Biochemist: The target is the aromatic-ring-hydroxylating dioxygenase subunit beta from Gammaproteobacteria.

Target sequence: MSRAGLLAAGSELLYREGYYLDRQQWQDWLALYTTDCELWAPSWIGEHRQITDPQSEISLLYLAGHGRLLERVERFVSGASPASVPLPRTCHQVSNILLLDHAQGRMTLHSAFRVDYFHQKKTGAFFGHYEHRLVAHGEAWRIAGKRITLMNDFIPTVLDLYHV

Starting minibinder: SRKIRLFKEFIRKDLKPFTTEKMIEKIVGFVERNAGWDIDVLVKTLWLDVGTDAEVTRAFEKAIEKLQ

In silico complex, binder last:
């Protein structure tokens, strides 16, 4: 597949991710991820550094494996979290998508993102950059890794999957 | 910062039976790095990350009530 073809396929997947999250289509969103996936938003250390090892330090968000993604979705959908508030409304925007690297059946994308949210009469946003590691699955692509470099180092509300 | 101090006491005393000392120090470190956050957001963020164990979850629920 050409570089342009890879970029087009990868971009479509990123747009579908945001689309499913905004519509709360959780099973469709989960189906985008591989069994051994990793979703990671490292926390900040001071102004200039983030943690480098999610096993050694507490992340803003760290979910290793499809089962952990499913568990987290079930937790906020079922009301198992103590705050029985409706899920926030979200609007995911992703842009500046670059194909950083690719090999047979693999590609790495960098992008910018912004997620505006509305919850209990309050508007807010999370913004930063993604790195997605994608792997081929038949004629489709799936997410093996989503790394979220969140530029908000002050977290104004409890961060969850639908904010990123 | 009184609430931060109380939360660190909770972590060191009330979570100790349900986790490792290594995990306690990771959590305390995270609290110290982010002490400027609203305490409710900080507590709930940690709970979502570490709360897969039912006993740990119940301990965090009690902490949230006490820190309010």
């Amino acid at each position: 597949m050409s570089r342009a073809g890879l970029l087009a396929a990868g971009s479509e997947l990123l747009y579908r991710e945001g689309y499913y999250l905004d519509r709360q289509q959780w099973q469709d969103w989960l189906a985008l991820y591989t069994t051994d996936c990793e979703l990671w938003a490292p926390s900040w250390i001071g102004e200039h550094r983030q943690i480098t090892d999610p096993q050694s330090e507490i992340s803003l968000l760290y979910l290793a494996g499809h089962g952990r993604l499913l568990e987290r979705v079930e937790r906020f959908v079922s009301g198992a979290s103590p705050a029985s508030v409706p899920l926030p409304r979200t609007c995911h925007q992703v842009s500046n998508i670059l194909l950083l690297d690719h090999a047979q059946g693999r590609m790495t994308l960098h992008s910018a993102f912004r997620v505006d949210y509305f919850h209990q009469k309050k508007t807010g946003a999370f913004f930063g950059h993604y790195e997605h590691r994608l792997v081929a699955h038949g004629e489709a692509w799936r997410i093996a890794g989503k790394r979220i470099t969140l530029m908000n180092d002050f977290i104004p509300t409890v961060l969850d999957l639908y904010h990123v | 910062s009184r609430k931060i101090r109380l939360f660190k006491e909770f972590i060191r005393k009330d979570l100790k039976p349900f986790t490792t000392e290594k995990m306690i120090e990771k959590i305390v470190g995270f609290v110290e790095r982010n002490a400027g956050w609203d305490i409710d957001v900080l507590v709930k963020t940690l709970w979502l990350d570490v709360g897969t164990d039912a006993e740990v979850t119940r301990a965090f629920e009690k902490a949230i009530e006490k820190l309010q």

Every structure and outcome here reflects a computed view of the interface, not a laboratory measurement.

The binder's Val41 rests against target Thr157 and Val158. Should p.Val41Leu be avoided?

Structural biologist: Not necessarily; it's predicted to be neutral, so the starting design remains the current lead. Leucine also reaches target Ile155, without evident benefit.

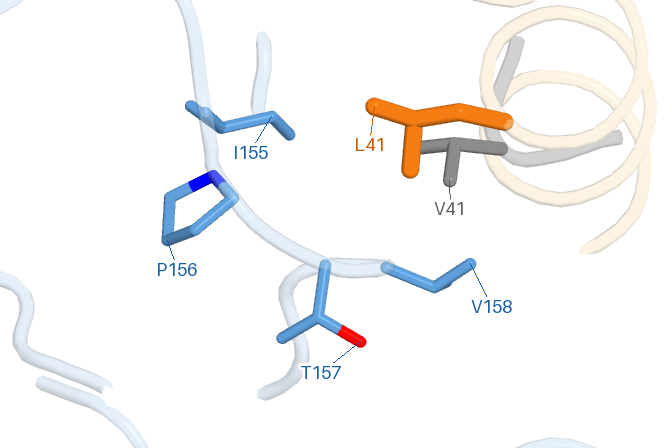
Binder p.Val41Leu, old side chain gray and new orange, with target Ile155, Thr157 and Val158 in blue. In every panel, a dashed line is a polar contact in that particular model; only those that persist from model to model count as bonds in the text.

Biochemist: Binder Lys44 contacts target Val158. How does p.Lys44Gln affect binding strength?

Structural biologist: Predicted strength is essentially unaffected. Glutamine keeps that contact, suggesting the positive charge is dispensable.

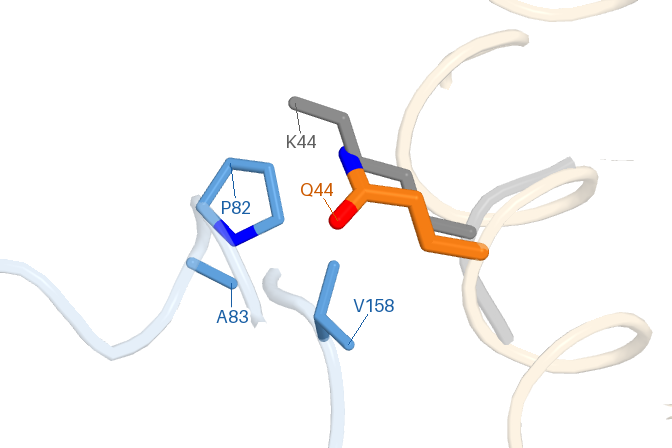
Binder p.Lys44Gln with target Pro82, Ala83 and Val158.

Biochemist: Binder loop residue Thr52 grazes target Arg68, Glu71 and Arg75. Does p.Thr52Ser disrupt association?

Structural biologist: No, modelled association is about the same. Serine just brushes target Arg75, so threonine's methyl probably contributes little.

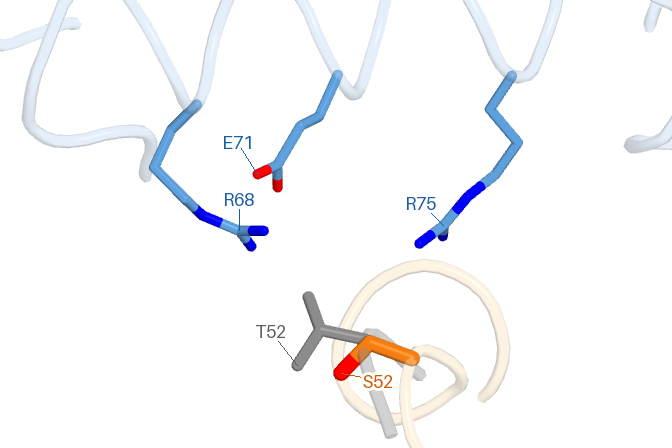
Binder p.Thr52Ser with target Arg68, Glu71 and Arg75.

Biochemist: Back at binder Val41, against target Thr157 and Val158, should p.Val41Trp be avoided?

Structural biologist: Yes, predicted binding drops sharply. The mutant cannot be placed reliably; a site that accepts leucine may lack room for an indole ring.

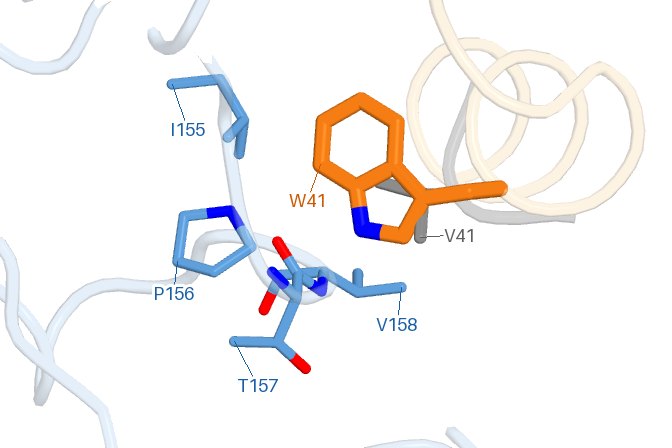
Binder p.Val41Trp with target Ile155 through Val158.

Biochemist: Binder Leu46, in helix 3, only skims target Ile58. What is the impact of p.Leu46Phe?

Structural biologist: Computed binding strength decreases greatly, with no dependable pose. The bulky ring may crowd the interface or the binder's own helices.

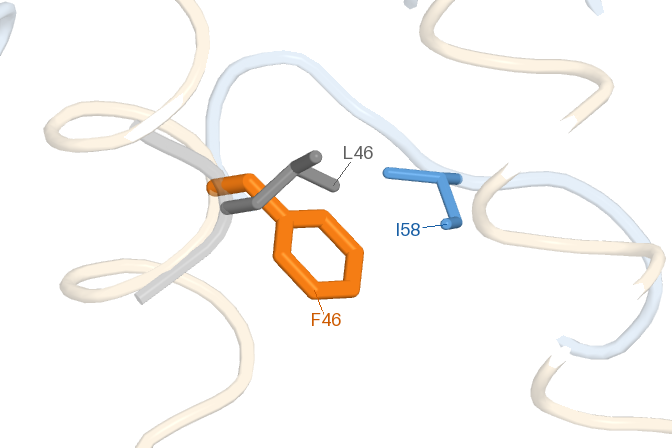
Binder p.Leu46Phe with target Ile58.

Biochemist: Binder Arg33, in helix 2, hydrogen-bonds to target Ser43, contacts Ile45 and forms a salt bridge with Glu57. Does p.Arg33Ser disrupt association?

Structural biologist: Yes, predicted association weakens, and the placement becomes uncertain. Serine presumably lacks the reach and charge for those interactions.

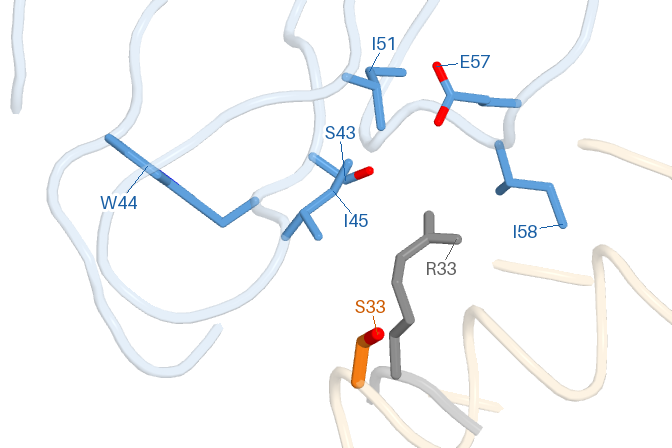
Binder p.Arg33Ser with target Ser43, Ile45 and Glu57.

Biochemist: Binder Lys26 hydrogen-bonds to the target's Gln55 backbone and touches Ser56 and Ile58, while binder Trp47 meets target Pro82. Should p.Lys26Leu with p.Trp47Thr be avoided?

Structural biologist: Yes, expected binding falls steeply, and no trustworthy pose emerges. Losing either the hydrogen bond or the ring against proline could be responsible.

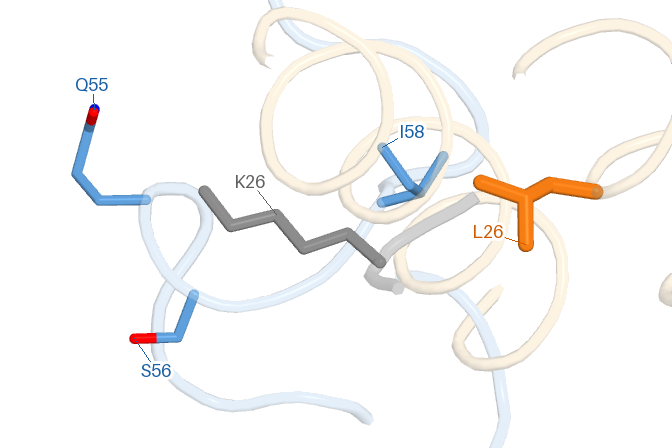
Binder p.Lys26Leu, overlaid on the earlier pose, with target Gln55, Ser56 and Ile58.

Biochemist: Binder loop residue Trp37 lies against target Leu60, Phe154 and Ile155. What does p.Trp37His do to binding?

Structural biologist: Predicted strength decreases. The new contacts are uncertain, but smaller, more polar histidine probably covers this hydrophobic patch poorly.

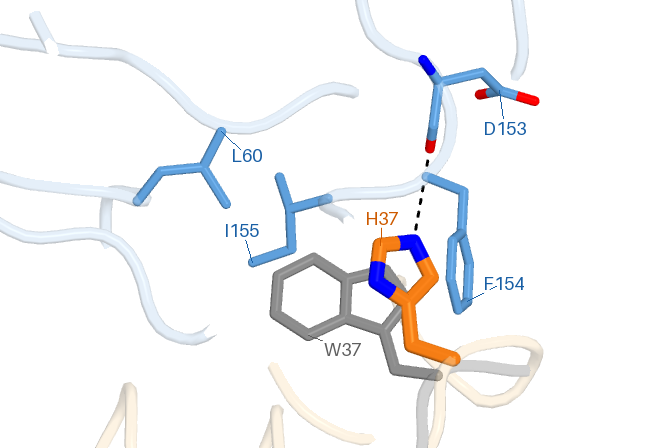
Binder p.Trp37His with target Leu60, Phe154 and Ile155.

Biochemist: Binder Thr52 sits at the fringe of target Arg68, Glu71 and Arg75. Does p.Thr52Asp disrupt association?

Structural biologist: No, computed association is largely unaffected. Aspartate gains a salt bridge to target Arg68, perhaps offset by the cost of shedding water.

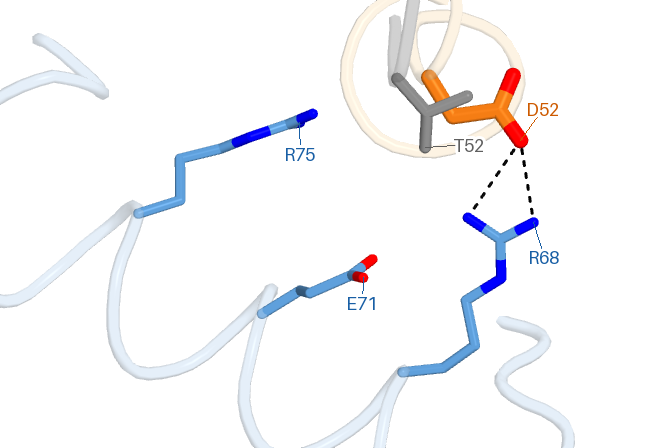
Binder p.Thr52Asp with target Arg68, Glu71 and Arg75.

Biochemist: At that same lightly engaged threonine, should p.Thr52Trp be avoided?

Structural biologist: Yes, predicted binding drops, leaving no convincing pose. Since serine and aspartate are tolerated, bulk is the likely problem.

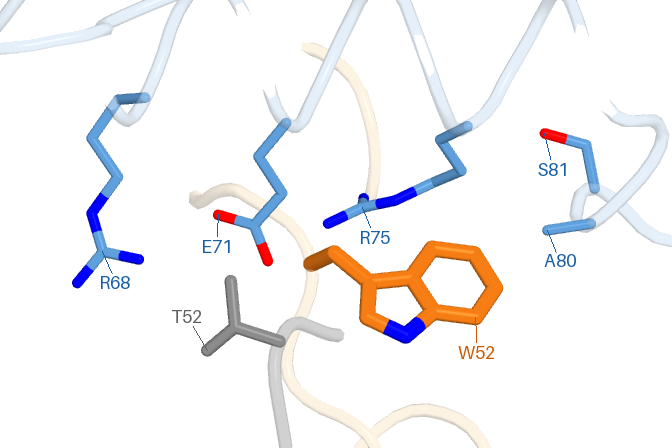
Binder p.Thr52Trp, overlaid on the earlier pose, with target Arg68, Glu71 and Arg75.

Biochemist: Binder Lys26 meets the target's Gln55 backbone, Ser56 and Ile58. What is the impact of p.Lys26Ser?

Structural biologist: Predicted binding strength increases, and this mutant becomes the current lead. Serine touches target Glu57 and hydrogen-bonds to the Ile58 backbone. Binder Lys22 and Met23 join in against that target loop, although binder Trp37 loses target Leu60. A short polar side chain may let helix 2 settle closer.

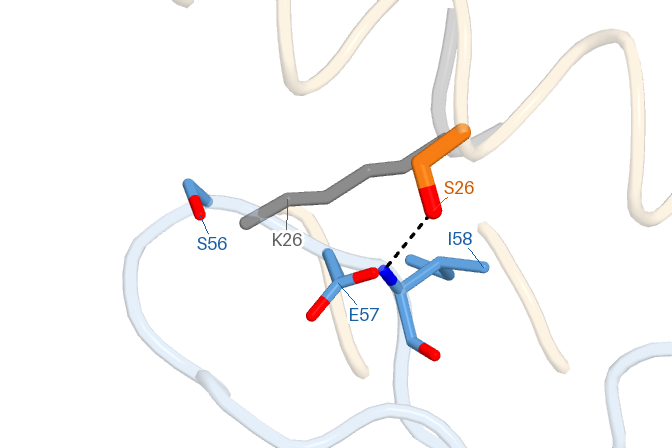
Binder p.Lys26Ser, the old binder overlaid on the new pose, with target Ser56, Glu57 and Ile58.

Biochemist: Binder Leu48 now grazes target Arg72, Arg75, Val158 and Leu159, and binder Asp49 contacts target Ile58 and Ser59. Does p.Leu48Phe with p.Asp49Asn disrupt association?

Structural biologist: No, modelled association is strongly promoted, and both enter the current lead. Phenylalanine lies against target Arg72, Arg75 and Val158, while asparagine hydrogen-bonds to the target backbone at Ser59, Leu60 and Tyr62. Binder Arg33 also gains a salt bridge to target Glu47. The ring plausibly offers the arginines a broader surface, and the amide can donate hydrogen bonds where aspartate cannot, but neither substitution can be credited alone.

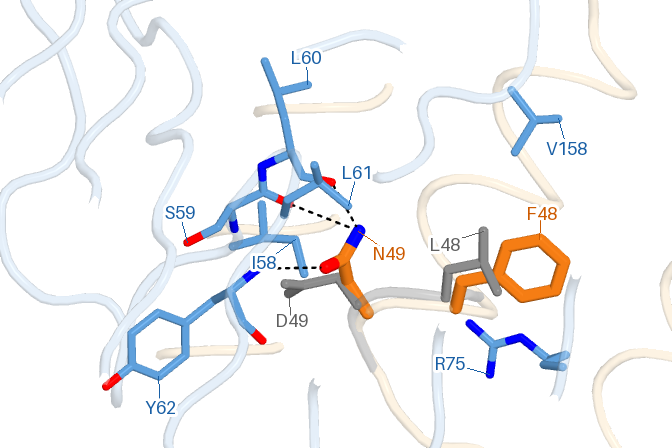
Binder p.Leu48Phe and p.Asp49Asn with target Ile58 through Tyr62, Arg75 and Val158.

Biochemist: Binder Met23 touches target Ser56 through Ile58. Binder Arg33 now lies along target Trp44 through Gly46, bonding to their backbone, and pairs with Glu47 and Asp153. Should p.Met23Val with p.Arg33Glu be avoided?

Structural biologist: Yes, predicted binding drops sharply. Valine makes no lasting contact; glutamate keeps target Ile45 and Gly46 but loses the salt bridges. Charge repulsion and lost packing may both contribute.

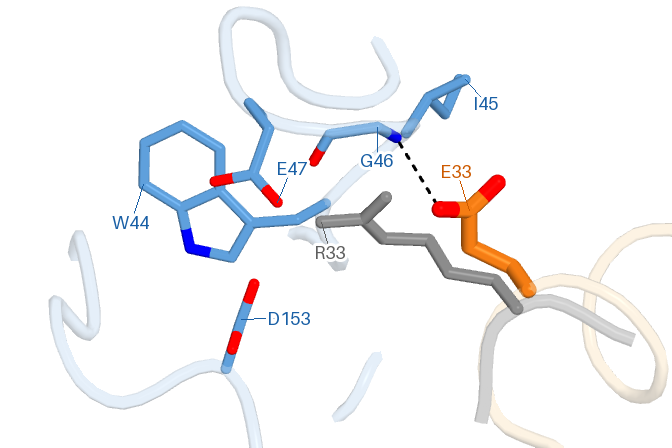
Binder p.Arg33Glu with target Ile45, Gly46, Glu47 and Asp153.

Biochemist: Binder Arg33 holds that same network, and binder Val41 contacts target Ile155, Thr157 and Val158. How does p.Arg33Leu with p.Val41Leu affect binding?

Structural biologist: Computed strength decreases greatly. Binder Leu33 retains only target Ile45, and binder Leu41 loses target Ile155. Because p.Val41Leu is neutral in the starting design, suspicion falls on the missing arginine, though the pairing prevents certainty.

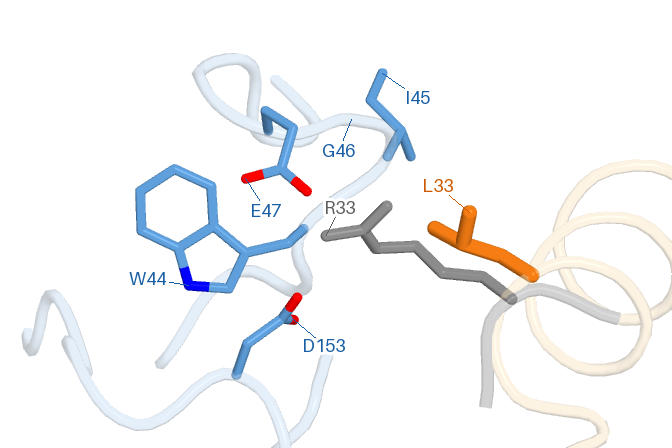
Binder p.Arg33Leu with target Ile45, Glu47 and Asp153.

Biochemist: Binder Lys44 still touches target Val158. Does p.Lys44Glu disrupt association?

Structural biologist: Yes, predicted association is severely disrupted. That contact survives, so local packing doesn't explain it, though binder Met23 and Ser26 lose some contacts elsewhere. Given glutamine's earlier neutrality, the added negative charge is the likelier cause.

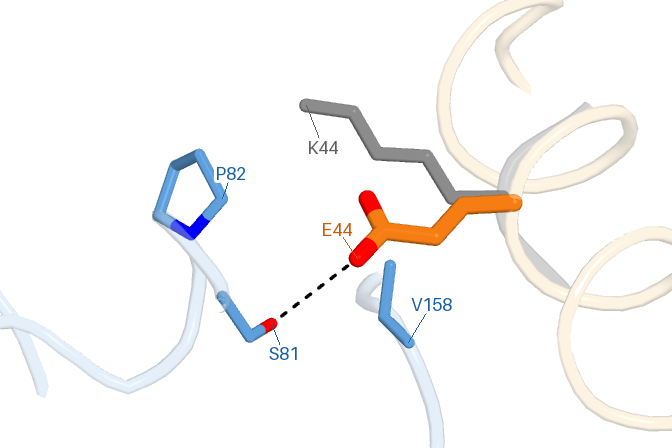
Binder p.Lys44Glu with target Ser81, Pro82 and Val158.

Biochemist: Binder Arg33 pairs with target Glu47 and Asp153 and bonds to the Trp44 and Gly46 backbone. Should p.Arg33Lys be avoided?

Structural biologist: Not necessarily; it's modelled as neutral, and arginine stays. Lysine keeps the packing along target Trp44 through Gly46 and the Asp153 salt bridge, suggesting a long, positive side chain suffices.

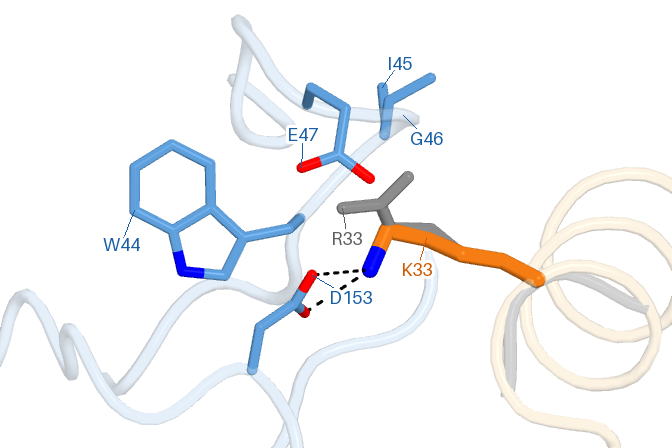
Binder p.Arg33Lys with target Trp44 through Glu47 and Asp153.

Biochemist: With binder Arg33 bridging those acids and binder Trp37 against target Phe154 and Ile155, what is the impact of p.Arg33Met with p.Trp37Phe?

Structural biologist: Expected binding strength falls steeply. Methionine touches arginine's partners without salt bridges or hydrogen bonds, while phenylalanine keeps tryptophan's and adds target Pro156. Lost charge would fit the other mutants, but the smaller ring may matter too.

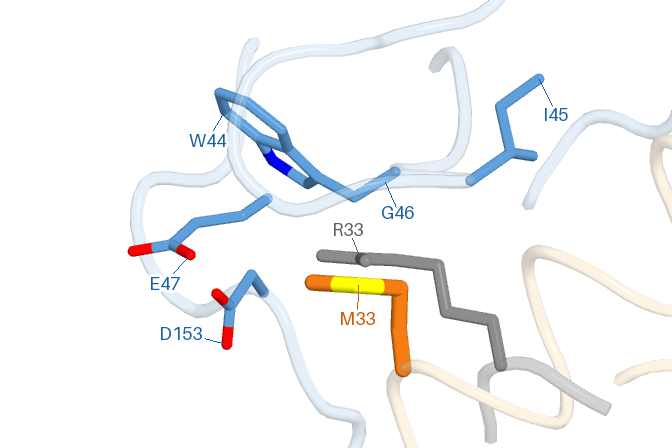
Binder p.Arg33Met with target Trp44 through Glu47 and Asp153.

Biochemist: Binder Asn49 hydrogen-bonds to the target backbone at Ser59, Leu60 and Tyr62. Does p.Asn49Ser disrupt association?

Structural biologist: Yes, computed association is much weaker. Serine touches target Ile58 and bonds only to Ser59, while binder Arg33 loses its bridge to target Glu47. Serine may be too short to seat helix 3 as asparagine does.

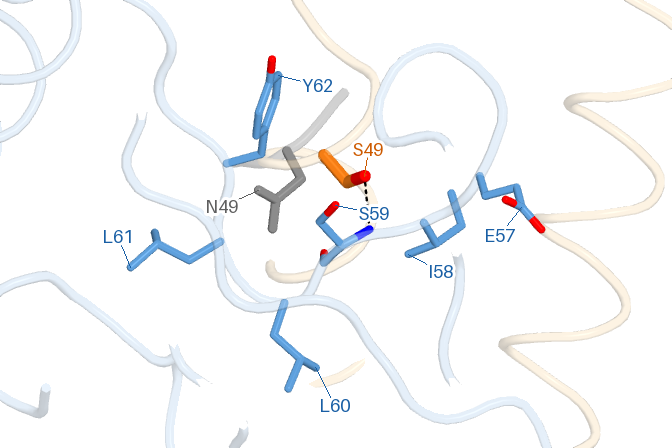
Binder p.Asn49Ser with target Ile58, Ser59, Leu60 and Tyr62.

Biochemist: Binder Leu46 now rests against target Ile58. Should p.Leu46Val be avoided?

Structural biologist: No, it boosts predicted binding and joins the current lead. Valine keeps that contact. Binder Asn49 gains target Ile58 but loses its bonds to Leu60 and Tyr62, so those appear dispensable. Considering phenylalanine's poor showing here, a smaller side chain may simply fit more comfortably.

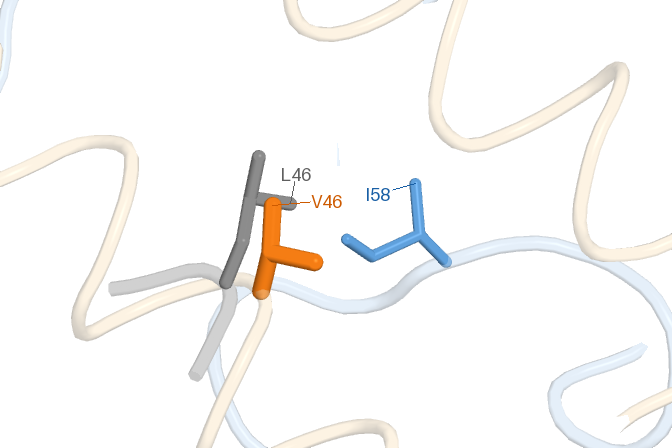
Binder p.Leu46Val with target Ile58.

Biochemist: Which design ranks best overall?

Structural biologist: The one carrying p.Lys26Ser, p.Leu46Val, p.Leu48Phe and p.Asn49Asn. Its interface is confidently modelled, and it is predicted to bind far better than the start.

Final sequence: SRKIRLFKEFIRKDLKPFTTEKMIESIVGFVERNAGWDIDVLVKTVWFNVGTDAEVTRAFEKAIEKLQ

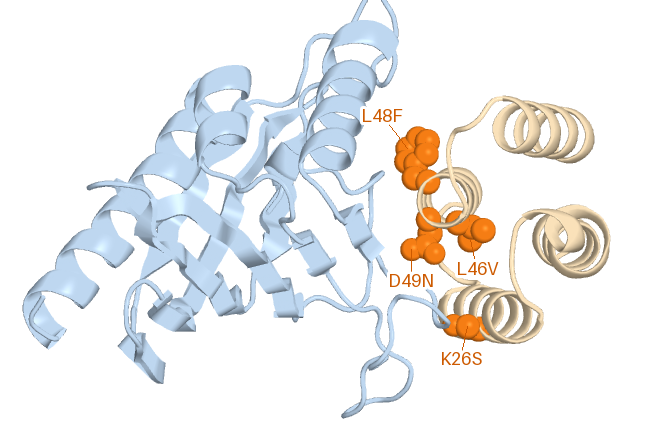
The final complex, target pale blue and binder pale orange, with side chains differing from the start as orange spheres.

Biochemist: What does this target want from a binder?

Structural biologist: The predictions favor a close fit around the target's Ser56 to Ser59 loop. On the binder, that means small, polar Ser26 and the Asn49 amide bonding to target backbone, with Met23, Ile27, Phe30 and compact Val46 gathered around target Ile58.

They also favor arginine or lysine at binder position 33, facing target Asp153. Hydrophobic cover comes from binder Trp37 over target Leu60, Phe154 and Ile155, and from a modest aliphatic residue at binder position 41. Binder Phe48 against target Arg72 and Arg75 is favored too, though it appears only alongside binder Asn49.

On the binder, the predictions argue against bulky aromatics at 41, 46 and 52, negative charge at 44, histidine at 37, serine at 49, and losing the positive charge at 33.